Q: The target is a bacterial nucleotidyltransferase family protein, with this sequence: MDSALDVTLALAATFERLDVPYLVGGSLASSLYGEPRSTQDVDFVAFLEPDHVAPLVASIEKDFYVDLDRVRRAVARKASFNALHLKTMFKADVFVPERTPSSLREMSRRRRVELAPDKAIWVASAEDVVLQKLVWYRKGNEVSDRQWRDVLSVLEVGGAKLDDEYLDESASELGVADLLERARRRTD

The starting minibinder is: MRMTPREQLEELKRRLKSREPIDEDTAVDELAYVLARLLRAGDVDEDAVRDALYDLRDDSPYPFSPSTIEESIAVGREILRRIDRRARR

Folding the sequences together gives this model.
């Protein structure tokens, strides 16, 4: 089992034990729906609350570098924090969103994916992976070939199975409808 | 597929030269992670990284303050110390 999966399983198990709703997004999620590729980090979205901070840090600090005060601030501010797996140097990025109609919808659309026998995690929907990657592509000044290829891969593999209405509506809300249209036009 | 530590440093330098601000906690975490990887690999020494970050600070709107740079280096060293202790088990 590679480093990305080991770290992902460890954090997912911790969130589940603490009854924290979460999902895995980013490059690991896009590899599940499109062309597999290796990645240096894993991205979590988690509905963490202040009373989760101490037990979360206590649960993982033996195996991860994580700063209690930074986690506390990230949770209070609805921001993000990192946990660095000491054995592998693999980085987990944890985003703590505000509970909005959009973030609740993303969480409700999460899918259960089995990574190994009796080891399953929650993963963003294929549509939400595309949308997240498009937002990140825009924020990175639209130069990341890897983010773009991930989007194209998920669109290609998903094909007609993707919910186009949801994609169109959500891309408009997020300000990336132009990027979604551009990604779809690569079809020649 | 994986960016090398040097490629990560160059990407971070590019982000930090942009006009998009990033908050101090994020900057410290990102710099410390890259520093720990570079120092562990032995590709660069800490003084060279410090010098490079100080050279960039006039071009960055935030968070390249001297305190942010020094905190990032201190956190990177702590990460390495934690790794060394774990390896002795």
């Amino acid at each position: 089992m590679d480093s990305a999966l080991d770290v992902t399983l460890a954090l997912a198990a911790t969130f589940e034990r603490l009854d924290v709703p979460y999902l895995v997004g980013g490059s690991l999620a896009s590899s599940l729906y499109g062309e597999p590729r290796s990645t240096q980090d894993v991205d979590f979205v988690a509905f963490l609350e202040p009373d989760h901070v101490a037990p979360l840090v206590a649960s993982i600090e033996k195996d991860f570098y994580v700063d209690l005060d930074r986690v506390r601030r990230a949770v209070a501010r609805k921001a993000s924090f990192n946990a660095l797996h000491l054995k592998t140097m693999f980085k987990a990025d944890v985003f703590v969103p505000e509970r909005t109609p959009s973030s609740l919808r993303e969480m409700s659309r999460r899918r259960r994916v089995e990574l190994a026998p009796d080891k399953a995690i929650w993963v963003a929907s294929a549509e939400d992976v595309v949308l997240q990657k498009l937002v990140w592509y825009r924020k990175g000044n639209e130069v990341s070939d890897r983010q773009w290829r991930d989007v194209l891969s998920v669109l290609e593999v998903g094909g007609a199975k993707l919910d186009d209405e949801y994609l169109d509506e959500s891309a408009s809300e997020l300000g990336v409808a132009d990027l979604l249209e551009r990604a779809r036009r690569r079809t020649d | 597929m994986r960016m090398t530590p040097r490629e990560q440093l160059e990407e971070l330098k590019r982000r930090l030269k942009s006009r998009e601000p990033i908050d101090e906690d994020t900057a410290v975490d990102e710099l410390a992670y890259v520093l720990a990887r570079l120092l562990r690999a032995g590709d660069v020494d800490e003084d060279a990284v410090r010098d490079a970050l100080y050279d960039l600070r006039d071009d960055s709107p935030y968070p390249f303050s001297p305190s942010t740079i020094e905190e990032s280096i201190a956190v990177g060293r702590e990460i390495l110390r934690r790794i060394d202790r774990r390896a002795r088990r």

A: All structures and binding outcomes here are computed predictions, and none has been measured.

Q: What do the binder substitutions Y33→F and I83→V do? In helix 2, Y33 packs against target L84 and K91 and hydrogen-bonds to the M89 backbone. In helix 4, I83 touches target L86 and M89.

A: The pair is predicted to boost binding, so this mutant becomes the parent. F33 loses the hydrogen bond but adds target Y65, N82 and A83, while V83 keeps only L86. Dropping the hydroxyl may let the ring settle better, though neither substitution is isolated.

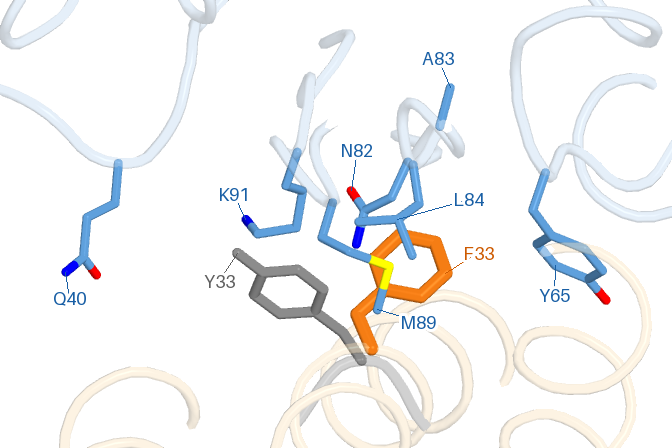
Y33→F near target Y65, L84 and K91, with the old side chain gray, the new one orange and target residues blue. Each close-up shows one of several predicted models, with close polar atoms joined by dashes; the discussion ignores those that don't recur across predictions.

Q: What about E30→R, A36→I, E71→K and V75→I? E30 and E71 form salt bridges with target K91 and R70, A36 grazes target M89, and V75 rests on target Y65.

A: Predicted binding diminishes, and the parent stays. No reliable pose emerges, but both charge reversals plausibly replace attraction with repulsion.

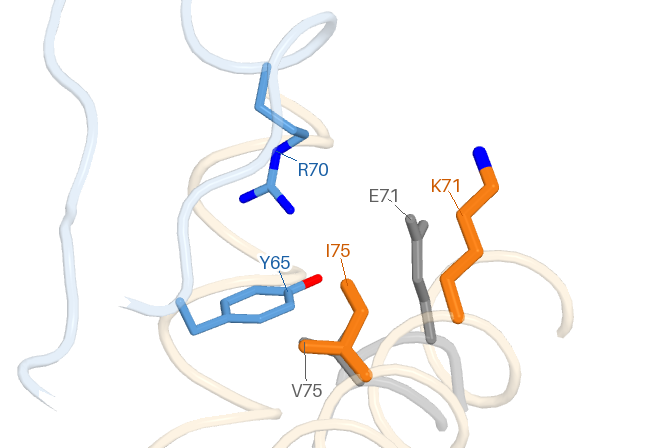
V75→I and E71→K with target Y65 and R70.

Q: Take E30→D, F33→S, R82→Y and R86→M. E30 pairs with target K91, and F33 covers the patch around L84. In helix 4, R82 and R86 hydrogen-bond to the target backbone at E61 and K62 respectively. Both touch target L86, and R86 also pairs with D63.

A: They are predicted to diminish binding sharply, with no dependable pose. Losing the ring and several polar contacts together may be too much.

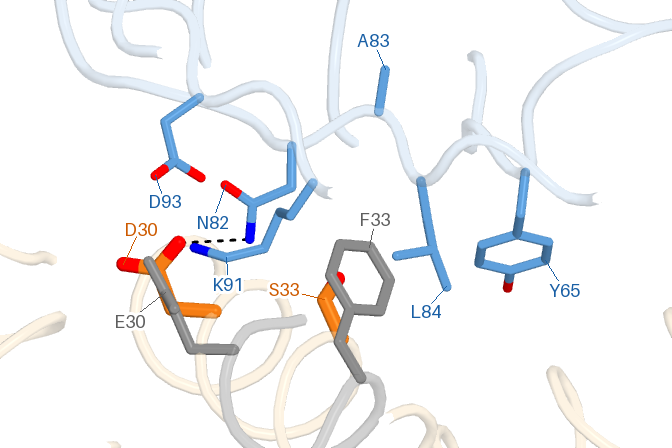
F33→S and E30→D with target Y65, L84, K91 and D93.

Q: And T26→H with E30→Y, in helix 2? T26 brushes target S80, and E30 lies near target D93 as well as K91.

A: This mutant is expected to diminish binding. H26 only skims target S80, F81 and N82, and Y30 packs against K91. That packing probably cannot replace the salt bridge.

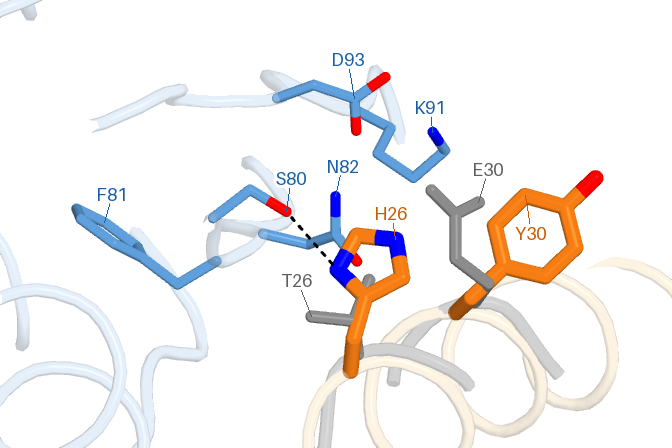
T26→H and E30→Y with target S80, N82 and K91.

Q: Suppose E30→Y comes with R82→W, replacing the partners of target K91 and the E61 backbone?

A: Predicted binding falls steeply, and the pose becomes uncertain. The previous mutant keeps a pose with Y30, so suspicion falls on the bulky tryptophan.

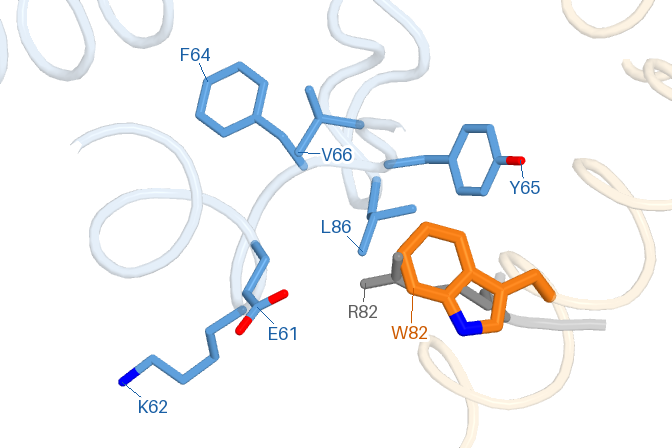
R82→W with target E61, Y65 and L86.

Q: What if E30→I accompanies R82→W, at those same contacts?

A: Again a large loss is predicted, without a trustworthy pose. Isoleucine cannot form a salt bridge, and tryptophan likely cannot mimic arginine's flexible reach.

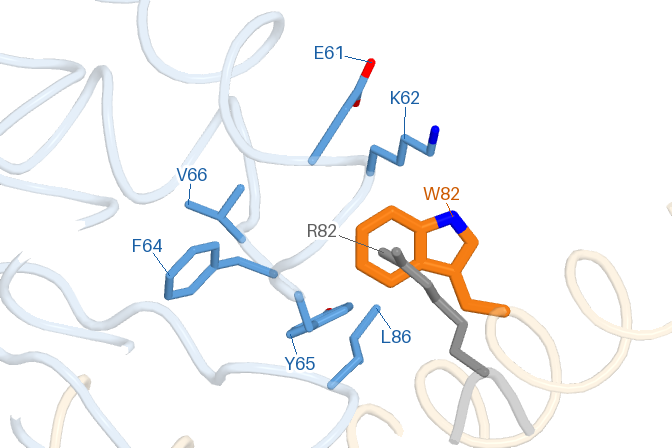
R82→W beside target E61, K62 and L86.

Q: How does R82→N fare alone, at the contact with target E61 and L86?

A: It is predicted to diminish binding greatly, leaving no convincing pose. This isolates binder position 82. Asparagine can donate hydrogen bonds, but is probably too short to reach the target backbone while lying against the leucine.

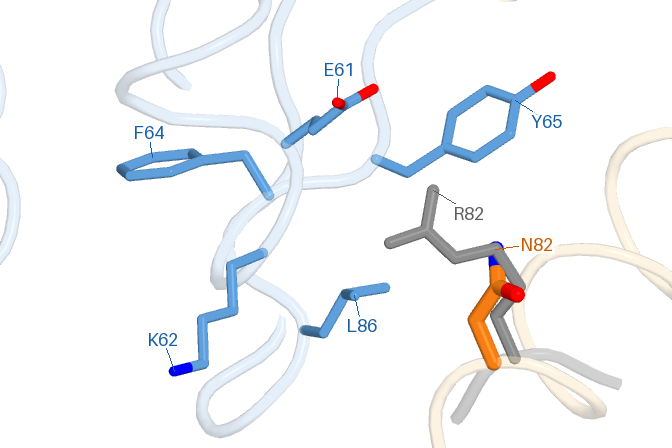
R82→N with target E61 and L86.

Q: Consider D29→Y, F33→Y and R82→Q. D29, in helix 2, pairs with target R70 and touches N82. F33 lies on target L84, and R82 reaches E61.

A: The prediction is diminished binding, with the pose unresolved. The starting design docks with Y33, so the two lost charged side chains are likelier causes.

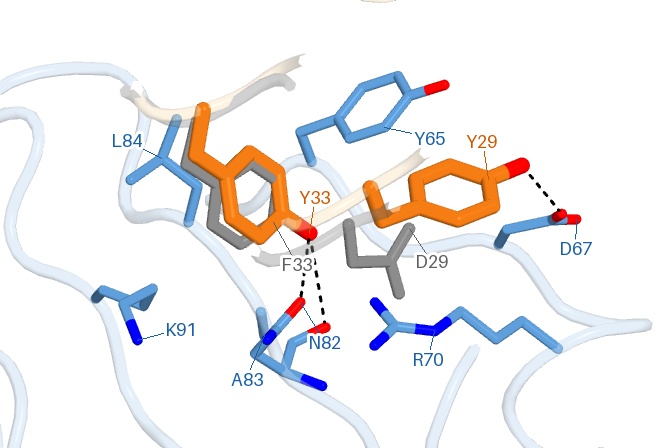
F33→Y and D29→Y with target Y65, R70, N82 and L84.

Q: And E30→L with R82→N, again at target K91 and E61?

A: Binding is predicted to drop heavily, with no credible pose. R82→N does that alone, so little can be learned about the leucine.

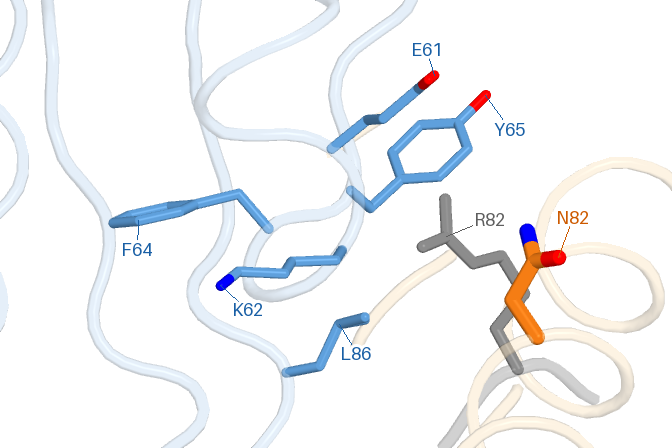
R82→N near target E61, K62 and L86.

Q: What does D29→E do? The aspartate packs against target R70 and N82 and forms a salt bridge with R70.

A: It is predicted to boost binding and is carried into the parent. E29 keeps both packing contacts and trades the salt bridge for a hydrogen bond to the target N82 backbone. The extra methylene seems to bring that strand within reach.

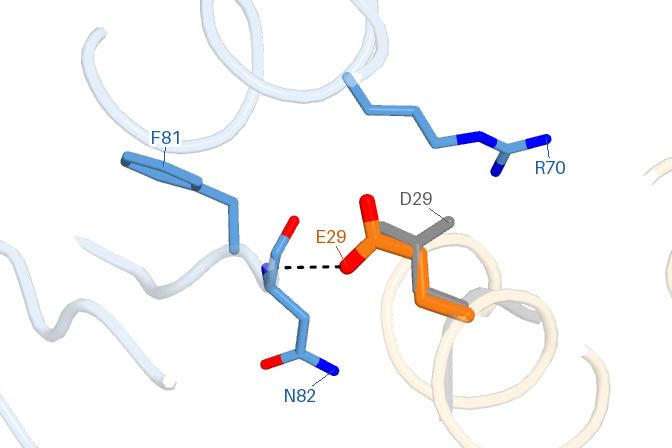
D29→E with target R70, F81 and N82.

Q: How about S18→I, E29→T, E30→V and E71→G? S18, in helix 1, touches target G140. E29 and E30 hydrogen-bond to target N82, while E30 and E71 pair with K91 and R70.

A: Together they are predicted to diminish binding severely, and no firm pose remains. Stripping acids from opposite a basic surface is a likely cause, and glycine may also loosen helix 4.

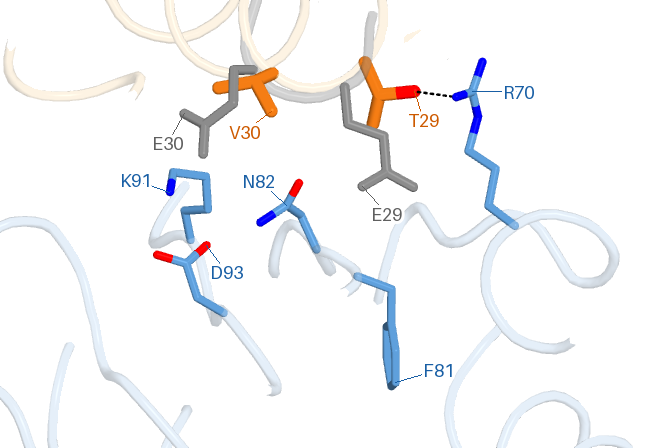
E29→T and E30→V with target R70, N82 and K91.

Q: What of R14→D and E78→D? R14, in helix 1, has no lasting target contact, and E78, in helix 4, grazes target Y65.

A: Computed binding diminishes. D14 stays out of contact, and D78 hydrogen-bonds to Y65. Binder D23 and E29 gain salt bridges to target R77 and R70, but D25 loses both of those, and E30 loses its bond to N82. The rearrangement may cost more than it returns.

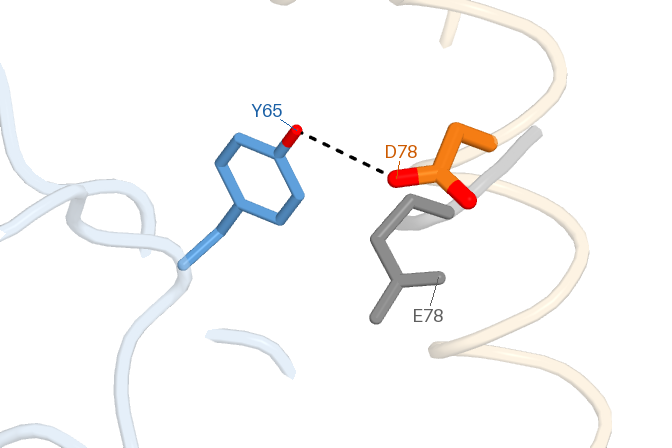
E78→D with target Y65.

Q: And R14→D with T26→S, where T26 only brushes target S80?

A: This pair is also predicted to diminish binding. S26 hydrogen-bonds to the S80 side chain and backbone, and E29 gains a bond to target N82. However, E30 loses its own, and binder V28 leaves target R70, which perhaps outweighs the gains.

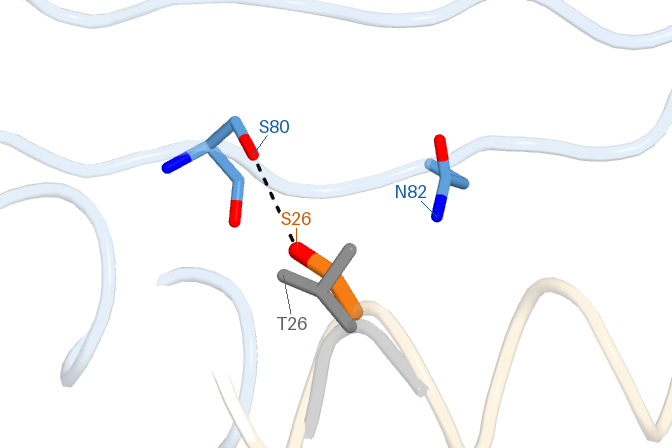
T26→S with target S80 and N82.

Q: Now take R14→D, K17→R, D23→T and R86→V. R14 and K17 have no stable target contacts, and loop residue D23 skims target A79. R86 engages target K62, D63 and L86.

A: The set is predicted to boost binding and becomes the parent. D14 and R17 remain out of contact, T23 grazes target R77, and V86 gives up the polar bonds to pack against target L86 and K87. Compact nonpolar packing may suit this spot, but no single substitution can be credited.

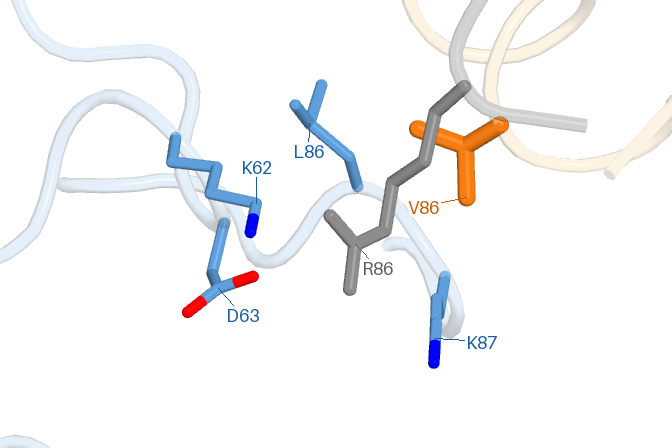
R86→V with target K62, D63, L86 and K87.

Q: What happens with F33→I, R37→I and E78→A? F33 spans target Y65, N82, A83, L84 and K91. R37, in helix 2, hydrogen-bonds to the target M89 backbone, and E78 brushes Y65.

A: Predicted binding is far weaker. I33 loses Y65 and A83, I37 merely packs on M89, and A78 makes no lasting contact. Binder D25 and V28 also stop packing on target R70, and V75 leaves Y65. Isoleucine apparently covers this patch less well than a flat ring, though the other substitutions may contribute.

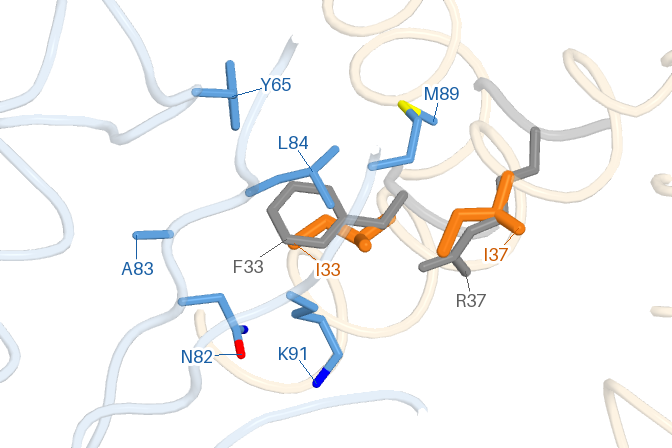
F33→I and R37→I with target Y65, L84, M89 and K91.

Q: And S18→T, P21→G and I79→T? S18 grazes target K139, loop residue P21 has no persistent contact, and I79, in helix 4, packs against target Y65 and L84.

A: These are predicted to boost binding and are kept. T18 packs against target W136 and K139, G21 makes a backbone-to-backbone hydrogen bond with target S80, and T79 retains only Y65. Binder M1, M3 and R15 gain contacts with target S38, Q40 and D41. Glycine's flexibility and free amide may help the loop approach, although the effects are not separated.

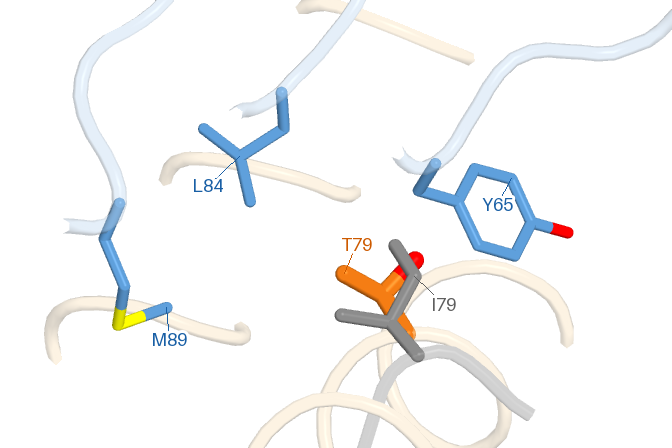
I79→T with target Y65, L84 and M89.

Q: Which design is best overall?

A: That last mutant, with a confidently modelled interface and far stronger predicted binding than the start. It carries R14→D, K17→R, S18→T, P21→G, D23→T, D29→E, Y33→F, I79→T, I83→V and R86→V: MRMTPREQLEELKDRLRTREGITEDTAVEELAFVLARLLRAGDVDEDAVRDALYDLRDDSPYPFSPSTIEESIAVGRETLRRVDRVARR

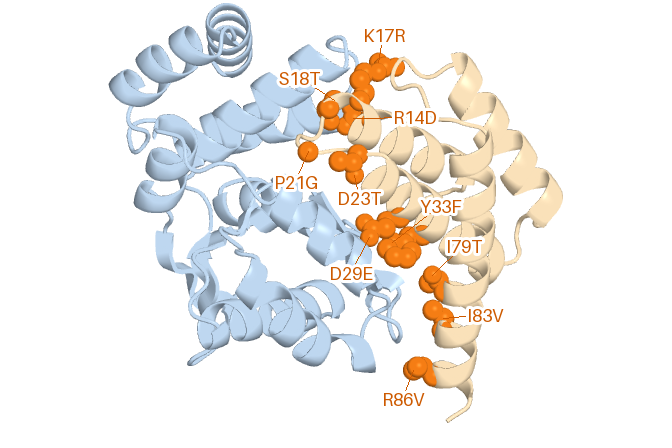
The final complex, with the target pale blue, the binder pale orange and side chains that differ from the start as orange spheres.

Q: What does this target want from a binder?

A: The predictions favor acids at binder positions 25, 30 and 71, facing target R70, R73, R77 and K91, and glutamate at 29 to reach the N82 backbone. They favor phenylalanine at 33, on the patch around target Y65 and L84, and arginine at 82, reaching the E61 backbone. The clearest evidence is for positions 29 and 82, each changed alone.

The best model also places binder V83 and V86 against target L86, T18 against W136, G21 beside S80, and R15 opposite D41, D43 and D93. The predictions argue against replacing R82, removing or reversing the acids that meet the target's basic residues, and giving up the ring at 33. An added hydrogen bond is no assurance of a gain when other contacts are lost.